A nanobody against a LytTR-type domain from Emticicia

The surface this nanobody covers consists of short strands, the loop between them and parts of the neighbouring helices. It belongs to an HTH LytTR-type domain-containing protein from Emticicia.

Target sequence: MKQPKIIQKIPREKKIILMESDNNYTIIHLSDGKKLLSGYNLKFYEDRTDNQSFMRLNRSEMINKTFVKLINLDEFSLTLNNGRRVHISRRRMKAFQAWI

Starting nanobody: QVQLVETGGGLVQAGGSLRLSCAASGRGSSRAAMAWFRQAPGTEREFVALIQPNGISLYADSVKGRFVISRDNDKNMAYLQMNSLKSEDTAIYYCGASSSSSISYRNYAASMDYWGQGTQVTVSS

Predicted structure:
Amino acid sequence: MKQPKIIQKIPREKKIILMESDNNYTIIHLSDGKKLLSGYNLKFYEDRTDNQSFMRLNRSEMINKTFVKLINLDEFSLTLNNGRRVHISRRRMKAFQAWI
Amino acid sequence: QVQLVETGGGLVQAGGSLRLSCAASGRGSSRAAMAWFRQAPGTEREFVALIQPNGISLYADSVKGRFVISRDNDKNMAYLQMNSLKSEDTAIYYCGASSSSSISYRNYAASMDYWGQGTQVTVSS
Repeated sequence: MKQPKIIQKIPREKKIILMESDNNYTIIHLSDGKKLLSGYNLKFYEDRTDNQSFMRLNRSEMINKTFVKLINLDEFSLTLNNGRRVHISRRRMKAFQAWI
Repeated sequence: QVQLVETGGGLVQAGGSLRLSCAASGRGSSRAAMAWFRQAPGTEREFVALIQPNGISLYADSVKGRFVISRDNDKNMAYLQMNSLKSEDTAIYYCGASSSSSISYRNYAASMDYWGQGTQVTVSS
């Protein structure tokens, strides 16, 4: 339920756009373009984040709904406000449709 | 290039069902994402449902579980099955189509390149 200190210390005005797996670490992408490196893996964050705001879309990426810009479900993808294209895995597509 | 014609509107009692059809014709119509929107008097046109050529669909929260969008690519048709209708579903329903499968998440209507003329749905108590 509680987030790690690295998350708690994020300034109120900055938001998380996505979290991505980097081996056993998690890269946290902030709305100002900065990145944080966390010692916890992506599954740790998936189990502790609000599932109304965040959803894991593939093995390596969990995104924030607020930052979705374009959706291309015919190609199993979406684009975030930071320009990053994210693949939606076939097994997660039904959950994504219900969530978005 | 793409022409859209809606049919199936009418008067229905609350709790009832209605099925709307949208016939698409013209070059590229079989590759279009197709969507339904609705507009009640004094309001902005609001998104109802969208279906991609591969059959993947999205719904507005207000209609999830009650409405089902489908398509027949061979006939270039999209359908909206509307169940458990409420008085607040009363509106003119418009079919829209996009030449691109990339759809703006925050403004689905802005992604539509083509519009039908609309069909009235009236839900009475």

Residues are numbered sequentially along each chain, not by an antibody scheme. All structures and outcomes here come from computation, not from measurement.

At the start, the binder's CDR2 lies against target L73 and D74 and reaches helical Q97, while CDR3 makes backbone hydrogen bonds to target K69 and I71. Each mutant is built on, and compared with, the best design so far, called the working design.

The first mutant swaps Q to F at position 52 in CDR2, where the glutamine rests against target L73 and D74. Its predicted affinity rises above the starting design's. The ring keeps those neighbours and adds target I71 and N72, probably burying more nonpolar surface. F52 enters the working design.

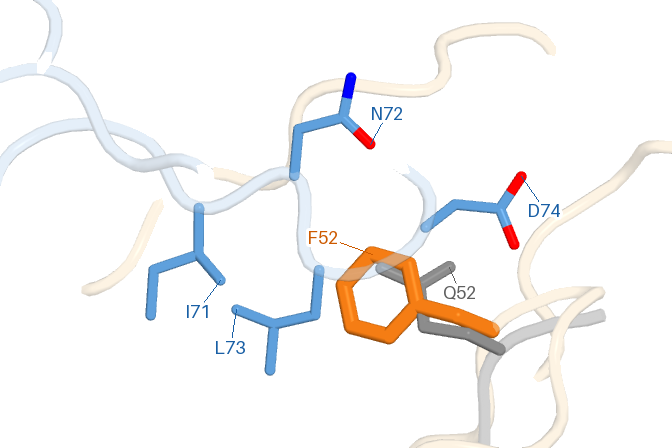
Q to F at position 52 beside target I71, N72, L73 and D74, with the old side chain gray, the new one orange and target residues blue. The close-ups each come from a single predicted structure, whose polar contacts are dashed; the text goes by what most predictions agree on, which may be fewer bonds.

Next comes S to H at position 102 in CDR3, where serine only grazes target L70, I71 and N72. This binder is predicted to engage the target about as tightly as the working design. Histidine settles against N72, while binder R106 loses its hydrogen bond to the target's T66 backbone. The swap is set aside.

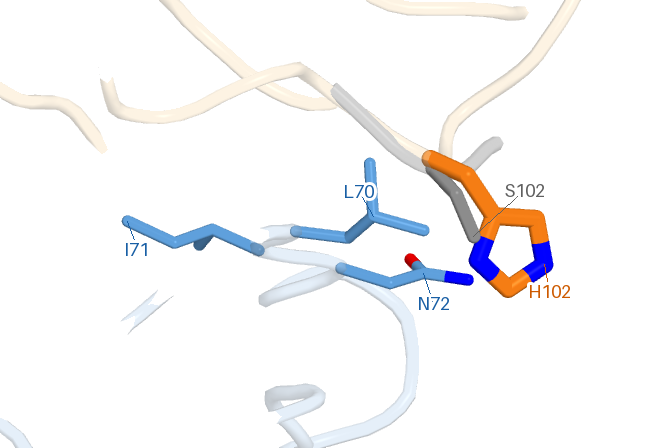
S to H at position 102, with target L70, I71 and N72.

Another mutant pairs P to S at position 53, whose proline leans on target D74, with S to W at position 102. With both included, the binder is expected to outbind the working design. S53 hydrogen-bonds to D74 through its side chain and its backbone, which now has the amide hydrogen that proline lacks. W102 spreads over target L70, I71, N72, S77, L78, T79 and R85, although binder S101 loses its bond to N72 and binder L58 leaves I100. Either swap could supply the gain, and both are carried forward.

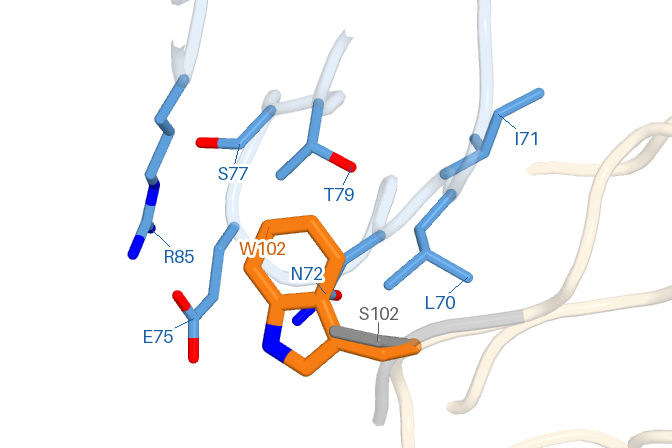
S to W at position 102, with target L70, I71, N72, S77, T79 and R85.

F to L at position 52 comes with S to N at position 53, replacing the ring along target I71 to D74 and the serine bonded to D74. If these swaps are made, the binder is predicted to bind worse. Leucine reaches only L73 and D74, N53 hardly meets D74, and binder I56 loses target F76. Small contacts gained elsewhere apparently cannot make up the loss, and the pair is dropped.

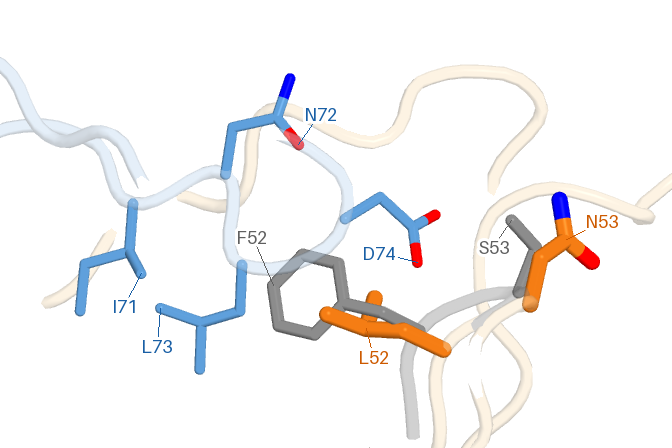
F to L at position 52 and S to N at position 53, with target I71 to D74.

L to I at position 58 is combined with S to G at position 101. The leucine touches target L73 and Q97, and the serine by now hydrogen-bonds to D74. Predicted affinity stays about level. Isoleucine trades Q97 for target I100, and glycine gives up the bond, which may therefore matter little. Neither is kept.

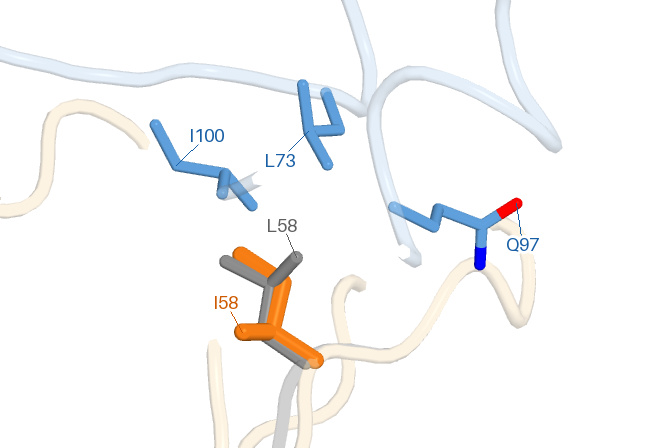
L to I at position 58, with target L73, Q97 and I100.

Y to M at position 108 replaces a CDR3 ring that just brushes target I71. The modelled binder holds the target about as tightly as before. Methionine finds no lasting contact, suggesting a peripheral position, and Y108 stays.

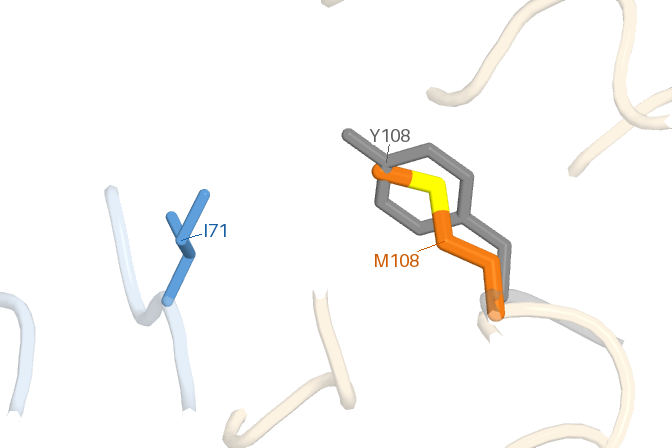
Y to M at position 108, with target I71.

S to T at position 53 and Y to F at position 108 alter the hydroxyl bonded to target D74 and the ring near target I71. With these, the binder should track the working design closely in predicted binding. Threonine bonds to D74 just as serine does, and phenylalanine remains marginal. The chemistry hardly changes, and neither swap is adopted.

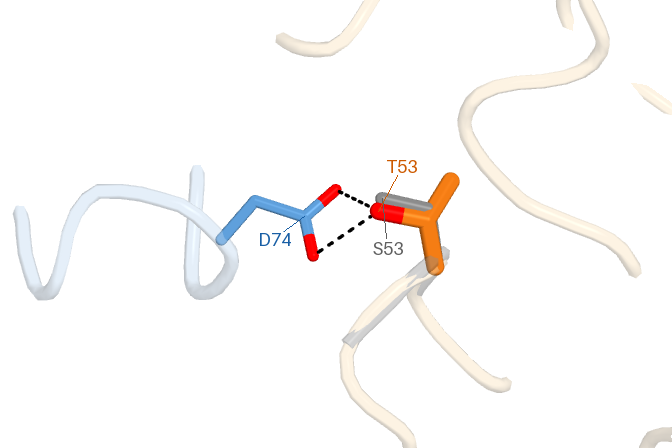
S to T at position 53, with target D74.

A to F at position 32, a CDR1 residue at the fringe of target D74, accompanies S to A at position 53. If both are made, the binder is predicted to bind about equally well. F32 makes no stable contact, and A53 keeps only the backbone bond to D74, so the hydroxyl seems dispensable. The working design stands.

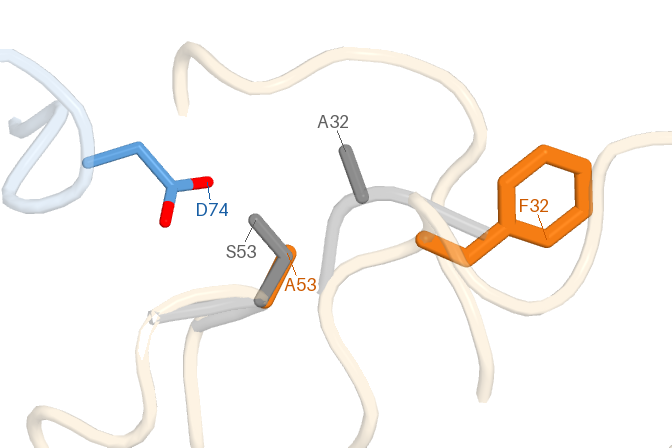
A to F at position 32 and S to A at position 53, with target D74.

S to N at position 57, whose backbone bonds to target Q97, is tried with L to I at position 58, beside L73 and Q97. Computed affinity remains close to the working design's. N57 adds a side-chain bond to Q97, and I58 again shifts toward I100. The new bond may merely replace one to water, and the pair is not retained.

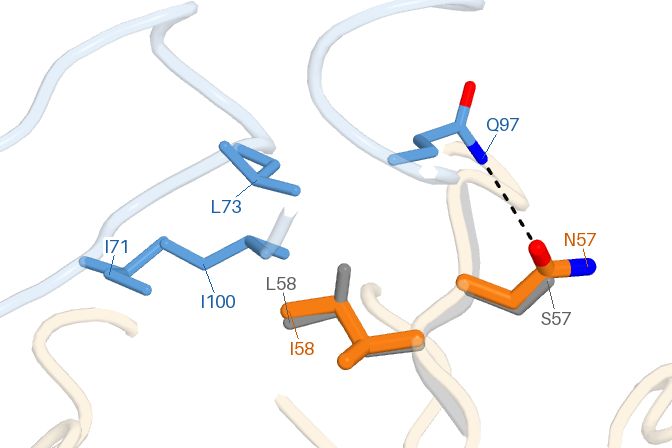
S to N at position 57 and L to I at position 58, with target L73, Q97 and I100.

N to Y at position 54 joins S to R at position 104. The asparagine bonds to target D74 and the L73 backbone, while the serine skims K69 and L70. This binder is expected to engage about as tightly as the working design. Y54 keeps the D74 contacts but loses the L73 bond, R104 lies against L70, and binder L58 regains I100. Gains and losses may cancel, and both swaps are left behind.

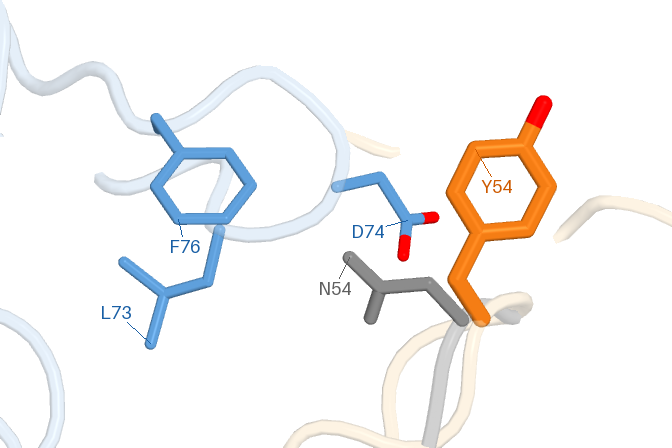
N to Y at position 54, with target L73, D74 and F76.

S to G at position 53, beside target D74, is paired with Y to F at position 105, whose ring sits against target V68, I71 and I100. As long as both are included, predicted binding roughly matches the working design's. Both residues keep their backbone bonds, to D74 and K69 respectively, and F105 retains its neighbours and adds K65. Neither hydroxyl appears necessary, but the swaps go no further.

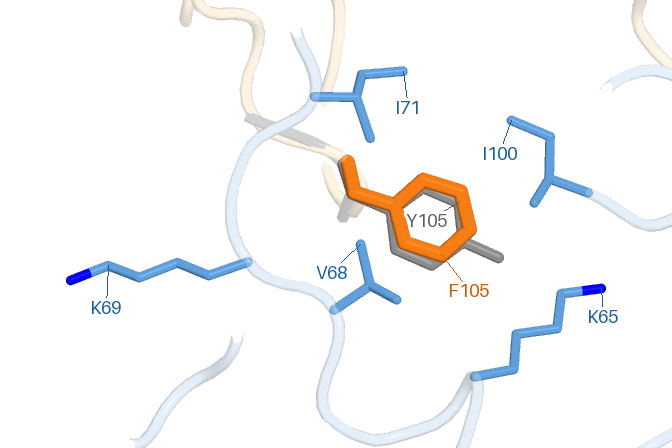
Y to F at position 105, with target K65, V68, K69, I71 and I100.

L to A at position 58 trims the side chain touching target L73 and Q97. The prediction is that the binder binds about equally well. Alanine contacts only I100, so leucine's bulk probably contributes little. L58 nevertheless remains.

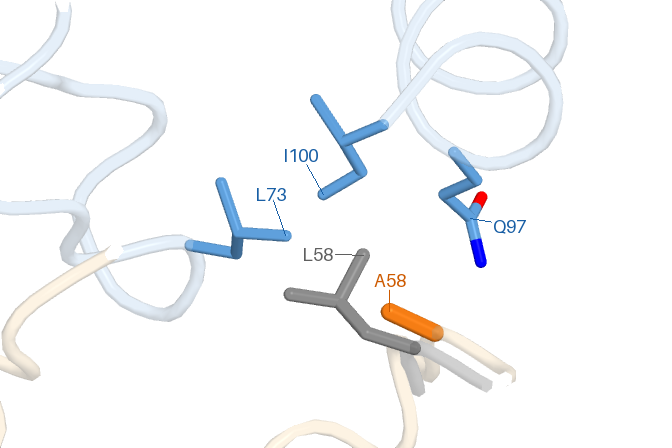
L to A at position 58, with target L73, Q97 and I100.

S to N at position 53 returns, now with S to F at position 57, changing the serines bonded to target D74 and Q97. Modelled affinity stays about level, and neither is kept. Both backbone bonds survive, though the side-chain bond to D74 goes. Since N53 is tolerated here, leucine at 52 is the likelier cause of the earlier decline.

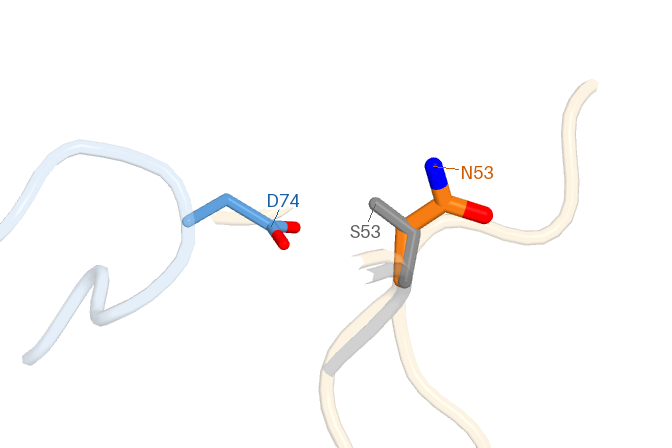
S to N at position 53, with target D74.

N to Y at position 54, beside target L73 and D74, is now coupled with I to W at position 103, which pairs backbone to backbone with target I71. This binder is predicted to engage far less tightly than the working design and is discarded. Y54 behaves as before and W103 keeps its backbone bond, so the contacts do not explain the drop. Because Y54 was tolerated earlier, suspicion falls on tryptophan, whose bulk may disturb CDR3.

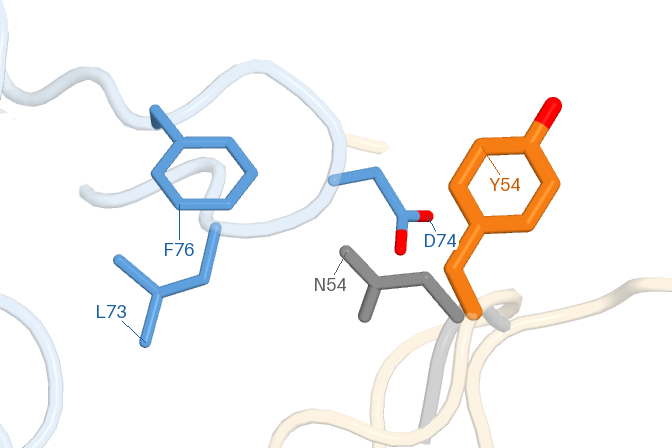
N to Y at position 54, with target L73, D74 and F76.

W to T at position 102 removes the ring spread across the target's strands, and S to E at position 104 changes a residue skimming K69 and L70. With both included, the binder is expected to keep pace with the working design. T102 touches L70 and hydrogen-bonds to N72, E104 stays marginal, and binder S101 nestles against D74. The new contacts may compensate, or tryptophan may contribute less than its footprint suggests. W102 and S104 remain.

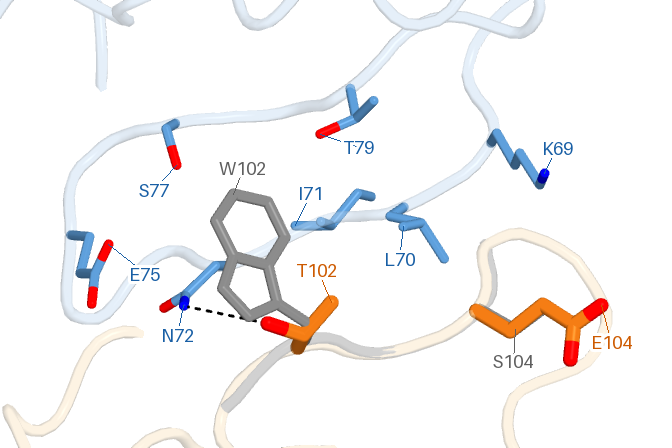
W to T at position 102 and S to E at position 104, with target K69, L70, I71, N72, S77 and T79.

F to Y at position 52, along target I71 to D74, is combined with R to P at position 106, which now only grazes target K65 and T66. If both are made, the binder is predicted to bind better. Y52 keeps the ring contacts and adds a hydrogen bond to the I71 backbone. P106 has no persistent contact but might stiffen CDR3. Their contributions cannot be separated, and both are carried forward.

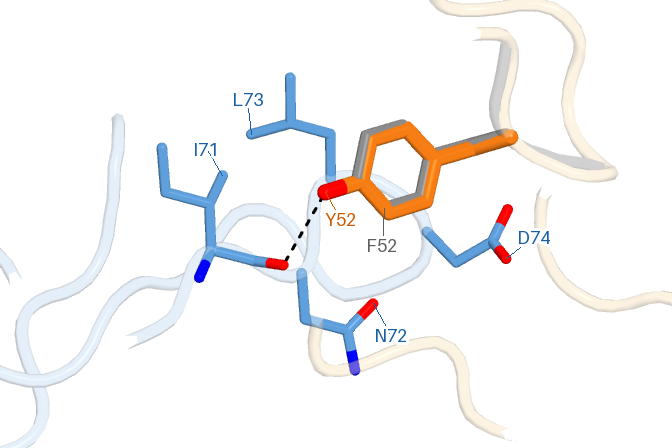
F to Y at position 52, with target I71, N72, L73 and D74.

That mutant is the best overall. It carries Y52, S53, W102 and P106, has a confidently modelled interface, and is predicted to bind far better than the starting nanobody.

Final nanobody: QVQLVETGGGLVQAGGSLRLSCAASGRGSSRAAMAWFRQAPGTEREFVALIYSNGISLYADSVKGRFVISRDNDKNMAYLQMNSLKSEDTAIYYCGASSSSWISYPNYAASMDYWGQGTQVTVSS

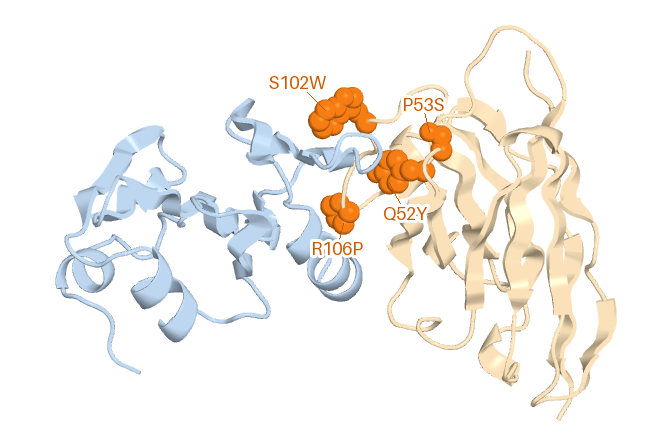
The final complex, with the target pale blue, the binder pale orange and side chains that differ from the start as orange spheres.

Against this target, the predictions most clearly favor an aromatic ring at binder position 52, lying along target I71 to D74, with tyrosine also able to bond to the I71 backbone. At 53 they accept several small or polar residues whose backbone can donate a hydrogen bond to D74. CDR3 pairs with the target strand through the backbones of 103 and 105. Either tyrosine or phenylalanine suits 105, while 102 accommodates a broad tryptophan or a hydrogen-bonding threonine.

Binder I56 covers the largely nonpolar patch around target L73, F76 and M93, though no swap tests it. Positions 32, 57, 58, 101, 104 and 108 appear tolerant but offer no clear predicted gain. The choices to avoid, both inferred from paired swaps, are leucine in place of the ring at 52 and, above all, tryptophan at 103.